Editing a minibinder against a Bacteroides protein

The starting design is a 94-residue minibinder that lays two helices and their neighbouring loops against its target, a Bacteroides protein of the Bacteroidetes-Associated Carbohydrate-binding Often N-terminal family, or possibly one domain of it. Nothing here is tested at the bench: every structure and every effect on binding is a model's prediction.

Target sequence: MKKSYLLLSFMFLLSVFFSCNNGILGDAKDTIGLKTREVLFMSDKDSIELQTSKGNDWWLSSIKTSDSIIVNRIIANQILKGEWFYVEKTGRKSLFIRVEPNLTGLERKFTVEIQDGNYFNSIDITQKAKE

Starting design: FNAEYDNSQPIDFKKLSREEKKKYVEAAEKLVERLERSVKKSYQKERFAEKVKQNIANLENVAKQIKGPDEKELKKRIEKLIEKLKKVYEEILQ

Predicted complex (target, then binder):
Amino acid sequence: MKKSYLLLSFMFLLSVFFSCNNGILGDAKDTIGLKTREVLFMSDKDSIELQTSKGNDWWLSSIKTSDSIIVNRIIANQILKGEWFYVEKTGRKSLFIRVEPNLTGLERKFTVEIQDGNYFNSIDITQKAKE
Amino acid sequence: FNAEYDNSQPIDFKKLSREEKKKYVEAAEKLVERLERSVKKSYQKERFAEKVKQNIANLENVAKQIKGPDEKELKKRIEKLIEKLKKVYEEILQ
């Protein structure tokens, strides 16, 4: 029992260190500095606002689903959306993502791509099915 | 140009006001300038080339919607941007 507790504590500490993503945040080529790369939503309507640690006027580039790609068609536009998701650049370093309730009975996904010149970051969004 | 328009759909350029059309073209010009400055760095070349190609297709769709003689200047500005992006695309592939 005591040895198992110590092993679990040690593994938790290692997980925390590896979760820091030091390579990405310390990459001098990364002009955006997006810390969060994956978001898990449950089946209900939900939203999140994410921050970038740098900020050289990045923009929304595209959203990719399993079946399609939504491309930024108004080059300076701050919103990309589909039937069940809404993505907005809400500030120089802030990105807002909202999903509608998932009534499909299946897990569904999309990837948000943001761009600064020739450099790209992406966020993978997963929304669980009900229950 | 501001976030009032639904960017997830093809733009209906004819429904924009004169001022919105000007702002759209100005925003497009700023974006192309930023992409031109980025071409000499070799970061993610394949993804960058794909994005430039998407921007070309988007601007070609806008140019097709500009038909009136009173918008001839806006059309010329968009066509110039398309030409610039085609050169950026070629340079990336070198």
């Amino acid at each position: 029992m005591k040895k198992s507790y110590l092993l679990l504590s040690f593994m938790f500490l290692l997980s925390v260190f590896f979760s820091c993503n030091n390579g990405i945040l310390g990459d001098a080529k990364d002009t955006i500095g997006l810390k969060t790369r994956e978001v898990l939503f449950m089946s209900d309507k939900d939203s999140i606002e994410l921050q970038t640690s740098k900020g050289n006027d990045w923009w929304l580039s595209s959203i990719k689903t399993s079946d399609s790609i939504i491309v930024n068609r108004i080059i300076a536009n701050q919103i990309l959306k589909g039937e069940w998701f809404y993505v907005e650049k809400t500030g120089r370093k802030s990105l807002f993502i909202r999903v509608e309730p998932n009534l499909t009975g299946l897990e569904r996904k999309f990837t948000v791509e943001i761009q600064d010149g020739n450099y790209f970051n992406s966020i993978d969004i997963t929304q669980k099915a009900k229950e | 140009f501001n976030a009032e328009y639904d960017n997830s759909q093809p733009i209906d350029f004819k429904k924009l006001s004169r001022e919105e059309k000007k702002k759209y073209v100005e925003a497009a010009e700023k974006l192309v300038e930023r992409l031109e400055r980025s071409v000499k760095k070799s970061y993610q070349k394949e993804r960058f080339a794909e994005k430039v190609k998407q921007n070309i297709a988007n601007l070609e769709n806008v140019a097709k919607q500009i038909k009136g003689p009173d918008e001839k200047e806006l059309k010329k500005r968009i066509e110039k941007l398309i030409e610039k992006l085609k050169k950026v695309y070629e340079e990336i592939l070198q």

The binder's opening loop and Tyr24 meet target Ile74. Along the first helix, binder Leu31, Arg34 and Leu35 gather around target Trp59, and Ser38 reaches target Gly117 and Asn118. From the second helix, binder Arg47 forms a salt bridge with target Glu113 and, like Lys51, lies against target Phe120. Each variant is built on the best design so far, the parent, and compared with it.

Q: What does Q9Y do in the binder's opening loop?

A: The modelled interaction gets weaker, and the parent stays. Gln9 only grazes target Arg73. A tyrosine ring could in principle stack on that arginine, but the variant cannot be placed reliably, and so faint an original contact does not explain why.

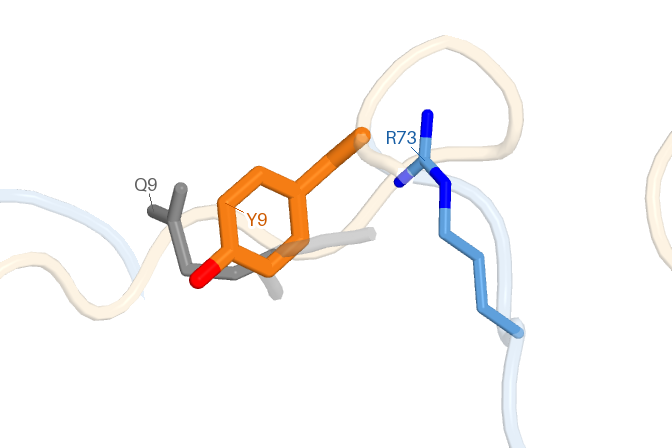
Q9Y laid onto the parent's pose near target Arg73, with the old side chain gray, the new one orange and target residues blue. Throughout, dashed lines are the polar contacts of just the one model drawn; the description keeps to bonds found in a majority of the models.

Q: What about F1K+N7S, in the same loop?

A: Predicted binding weakens, so neither edit is kept. Binder Phe1 rests on target Ile74 and Asn7 on target Leu80, whereas the variant has no dependable pose. A charged lysine and a shorter serine may cover these greasy residues less well, though their effects cannot be separated.

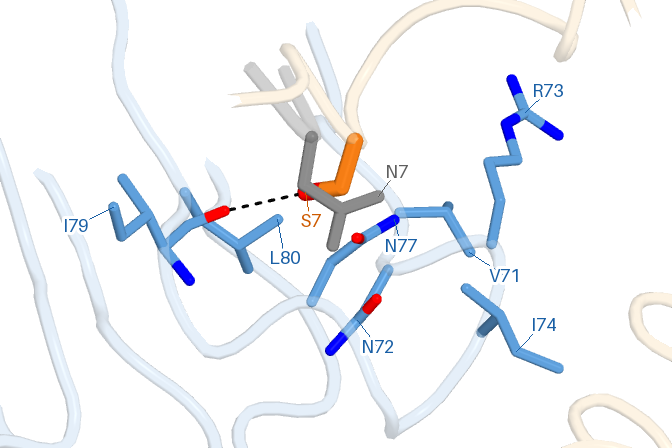
N7S, with target residues including Asn77, Ile79 and Leu80.

Q: How does R34M fare in the first helix?

A: It gives a weaker modelled interaction and is dropped. Arg34 lies against target Trp59 and Asp57 and hydrogen-bonds to the backbone of Asp57. Methionine keeps a flexible chain but lacks the charge and hydrogen-bond donors, which probably matter beside an aspartate. Its pose is uncertain.

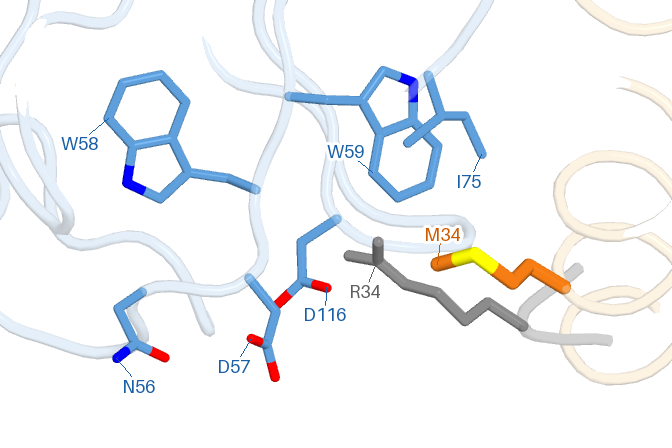
R34M, with target Asp57, Trp59 and Asp116.

Q: And R34K+K51A, with an edit in each helix?

A: The modelled interaction gets stronger, and this becomes the parent. Lys34 still lies on target Trp59 and, in place of arginine's backbone hydrogen bond, forms salt bridges with target Asp57 and Asp116. Ala51 gives up the old lysine's hydrogen bonds to target Ser61 but still touches target Phe120. Binder Asn7 also gains a hydrogen bond to the backbone of target Ile79. The salt bridges are a plausible cause, but neither edit is tested alone.

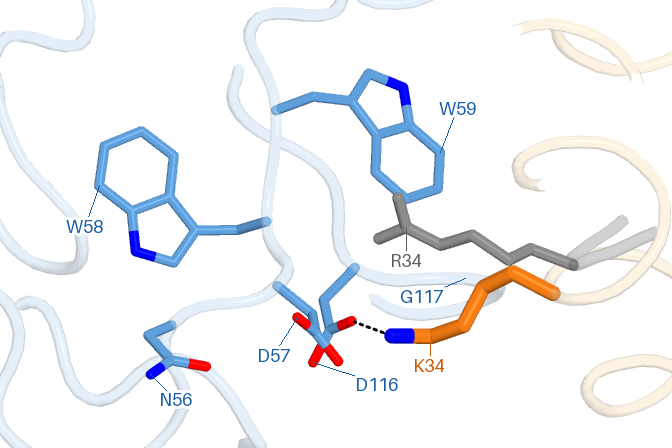
R34K, with target Asp57, Trp59, Asp116 and Gly117.

Q: What follows from F48M in the second helix?

A: Predicted binding strengthens, and the edit is carried forward. Phe48 sits against target Gly117 and Asn118, while Met48 touches Asn118 and Phe120. A flexible chain may fit between that loop and the target's aromatic ring better than a rigid ring does. Binder Ser38 gains a hydrogen bond to the backbone of target Asn118, and binder Asn7 gains one to target Asn77.

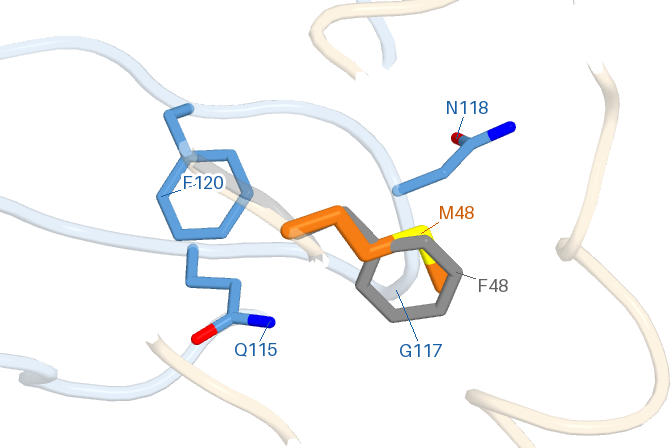
F48M, with target Gly117, Asn118 and Phe120.

Q: What happens with A28F+L31F in the first helix?

A: The pair weakens the modelled interaction and is set aside. Phe28 meets target Ile75, which alanine hardly reaches, and Phe31 adds target Gln115 to leucine's contacts with Trp59 and Ile75. However, binder Leu35 loses Trp59 and binder Ser38 loses target Gly117. The added bulk may prop the rest of the helix away.

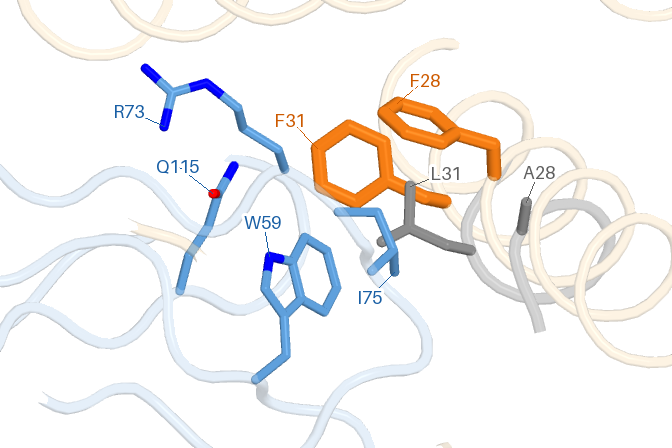
A28F+L31F, with target Trp59, Ile75 and Gln115.

Q: What does Q54P do in the second helix?

A: The modelled interaction gets much weaker, so the parent stands. Proline touches target Val71 just as glutamine does, but it lacks the backbone hydrogen a helix needs and may distort this one. Elsewhere, the salt bridge from binder Lys34 to target Asp57 gives way to a hydrogen bond with that residue's backbone.

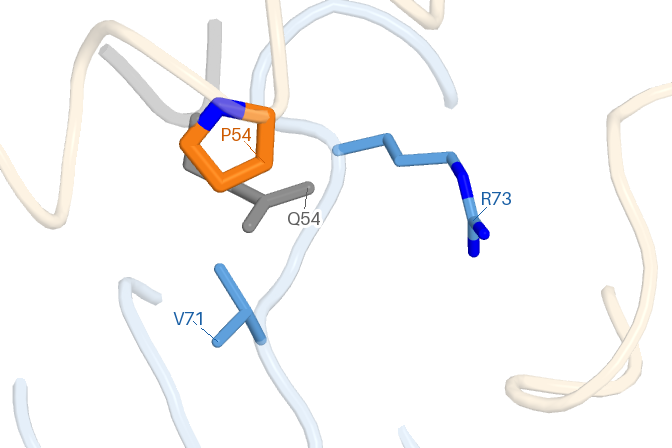
Q54P, with target Val71 and Arg73.

Q: How about L35M+N58F, across both helices?

A: Predicted binding falls sharply, and both edits are discarded. Met35 keeps target Gly117 but loses leucine's contact with Trp59. Phe58 stays against target Arg73 but cannot make asparagine's hydrogen bond to the backbone of target Asn72. Binder Phe1 and Ile11 also leave target Ile74. Either edit, or both, could be responsible.

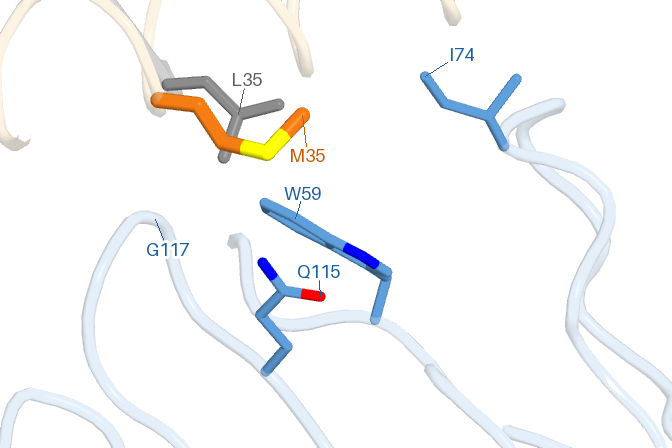
L35M, with target Trp59 and Gly117.

Q: What about Q54E, in the second helix?

A: The modelled interaction is about the same, and the parent is retained. Glutamate keeps the contact with target Val71, while binder Glu4 gains a salt bridge to target Lys81 and binder Asn7 loses hydrogen bonds. Tolerance of a charge here suggests that proline's trouble lies in the backbone.

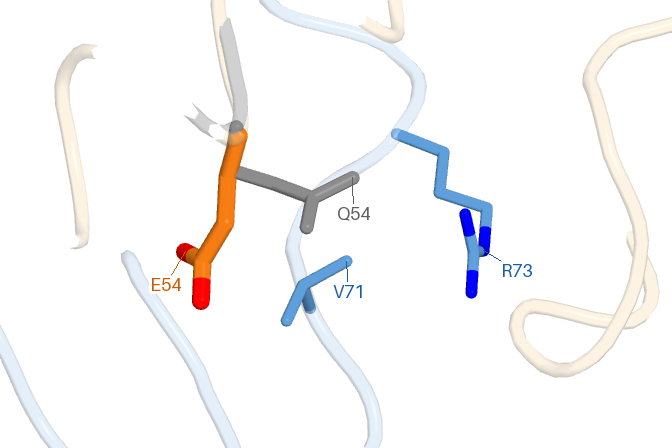
Q54E, with target Val71 and Arg73.

Q: What comes of R47V, in that same helix?

A: A much weaker modelled interaction results, and the edit is dropped. Arg47 lays its long chain on target Phe120 and pairs its charge with target Glu113. Valine has neither the reach nor the charge, which likely explains why no reliable pose emerges.

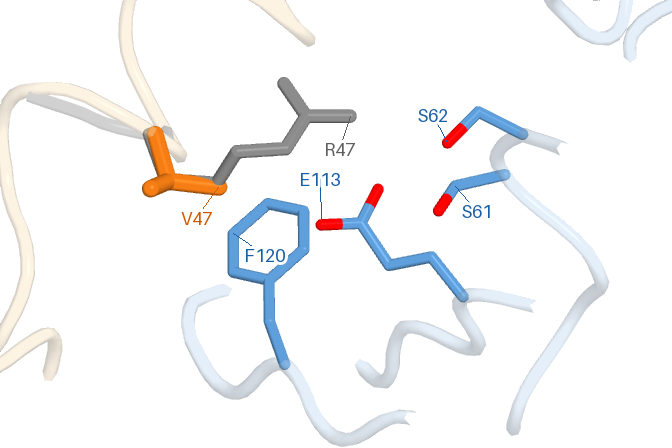
R47V laid onto the parent's pose, with target Glu113 and Phe120.

Q: How does Y24M+K34Y fare in the first helix?

A: Predicted binding is far weaker, leaving the parent in place. The edits remove the binder ring that touches target Ile74 and the charge that pairs with target Asp57 and Asp116, and the pose becomes uncertain. This agrees with R34M in suggesting that position 34 needs a positive charge, although Y24M may contribute.

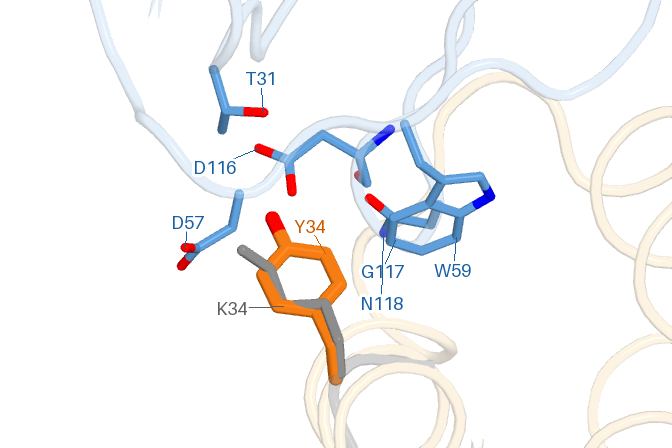
K34Y laid onto the parent's pose, with target Asp57, Trp59 and Asp116.

Q: What do the loop edits Y5L+Q44E do?

A: They leave the modelled interaction essentially unchanged and are not kept. Leu5 settles against target Ile74, which tyrosine only brushes. Glu44 still touches target Phe120 but loses glutamine's hydrogen bond to its backbone. The gain and loss may cancel, or both may be minor.

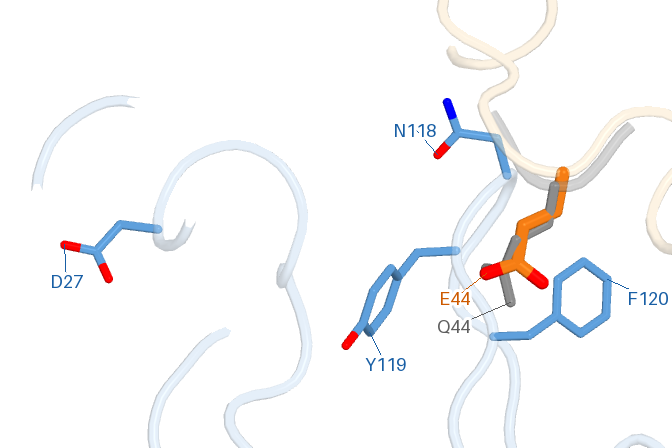
Q44E, with target Asn118, Tyr119 and Phe120.

Q: And L35N+R47A, one in each helix?

A: The modelled interaction gets far weaker, and the variant is abandoned. Asparagine puts a polar group where binder Leu35 meets target Trp59 and Gly117, and alanine removes the arginine that pairs with target Glu113. No trustworthy pose is found. R47V suggests that losing the arginine could suffice, so the share due to L35N is unknown.

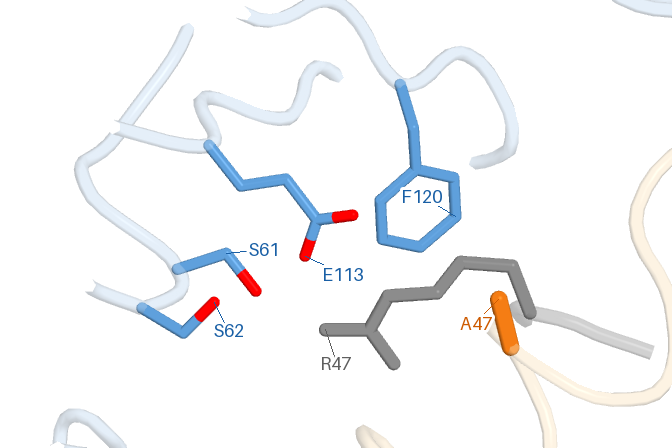
R47A, with target Glu113 and Phe120.

Q: What does S38T do in the first helix?

A: It strengthens the modelled interaction and gives a new parent. Threonine preserves serine's hydrogen bonds with target Asn118, both from its own backbone and to the target's, while the contact with Gly117 goes. The extra methyl group may hold the hydroxyl in a useful orientation, but the contacts alone do not explain the gain.

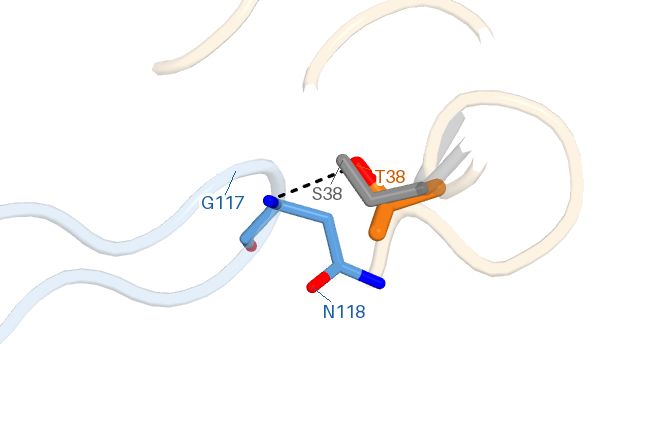
S38T, with target Gly117 and Asn118.

Q: What about I11V, in the opening loop?

A: Predicted binding holds about level, so Ile11 stays. Valine keeps isoleucine's contact with target Ile74 and also touches Arg73. Either branched, greasy side chain seems to serve.

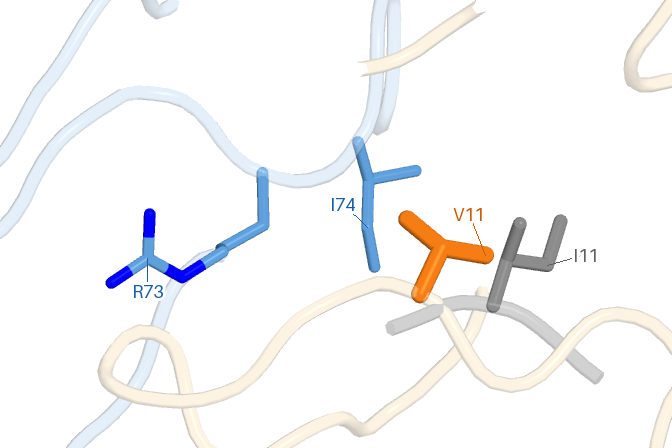
I11V, with target Arg73 and Ile74.

Q: What happens with Y24W+L31G in the first helix?

A: The modelled interaction weakens greatly, and the parent stands. Trp24 keeps target Ile74, reaches Ala76 and hydrogen-bonds to Asn77. Gly31, however, scarcely meets target Trp59 and Ile75, which leucine covers, and the binder shifts position. Glycine probably leaves a gap and loosens the helix, but the tryptophan's part is not isolated.

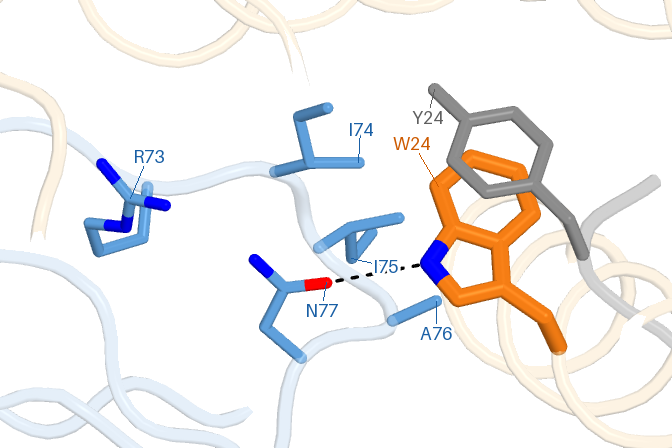
Y24W, with target Ile74, Ala76 and Asn77.

Q: How does A27V fare, in that helix too?

A: There is little change in the modelled interaction, and Ala27 remains. Valine keeps alanine's contact with target Ala76 and adds Ile75. The position apparently has room for a little more bulk without rewarding it.

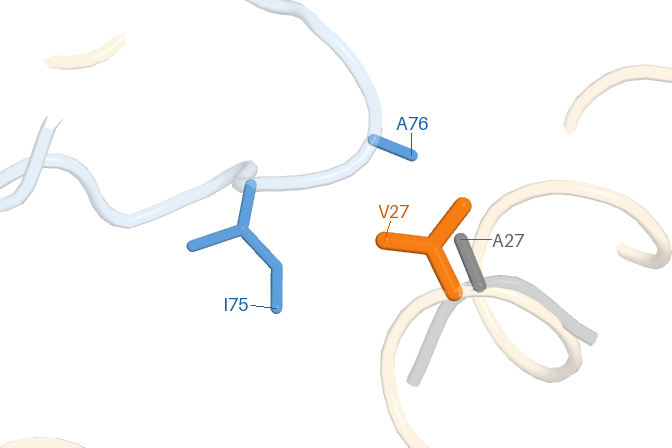
A27V, with target Ile75 and Ala76.

The best design overall carries R34K+K51A+F48M+S38T. Its modelled interaction is much stronger than that of the starting design, and its interface is predicted with confidence.

Final design: FNAEYDNSQPIDFKKLSREEKKKYVEAAEKLVEKLERTVKKSYQKERMAEAVKQNIANLENVAKQIKGPDEKELKKRIEKLIEKLKKVYEEILQ

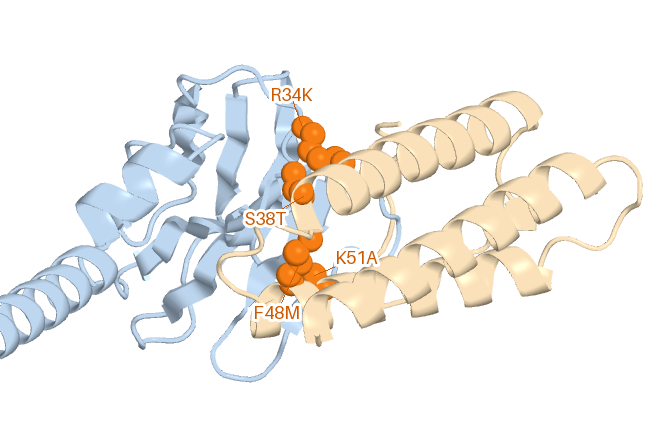
The final complex, with the target pale blue, the binder pale orange and the side chains that differ from the start as orange spheres.

For this target, the predictions favor a long, positively charged side chain at binder positions 34 and 47: lysine near target Asp57 and Asp116, and arginine reaching across Phe120 to Glu113. They favor keeping leucine at binder positions 31 and 35 to cover target Trp59, with binder Phe1 and Tyr24 against target Ile74, though the evidence for these comes from paired edits. Around target Asn118 and Phe120, they favor threonine for hydrogen bonding at binder position 38 and flexible methionine at 48, with room for alanine at 51.

The predictions argue against removing either positive charge, putting proline in the second helix, and crowding or emptying the space around binder Leu31. Modest swaps at binder positions 11, 27 and 54 make little difference, and an added contact alone does not promise stronger predicted binding.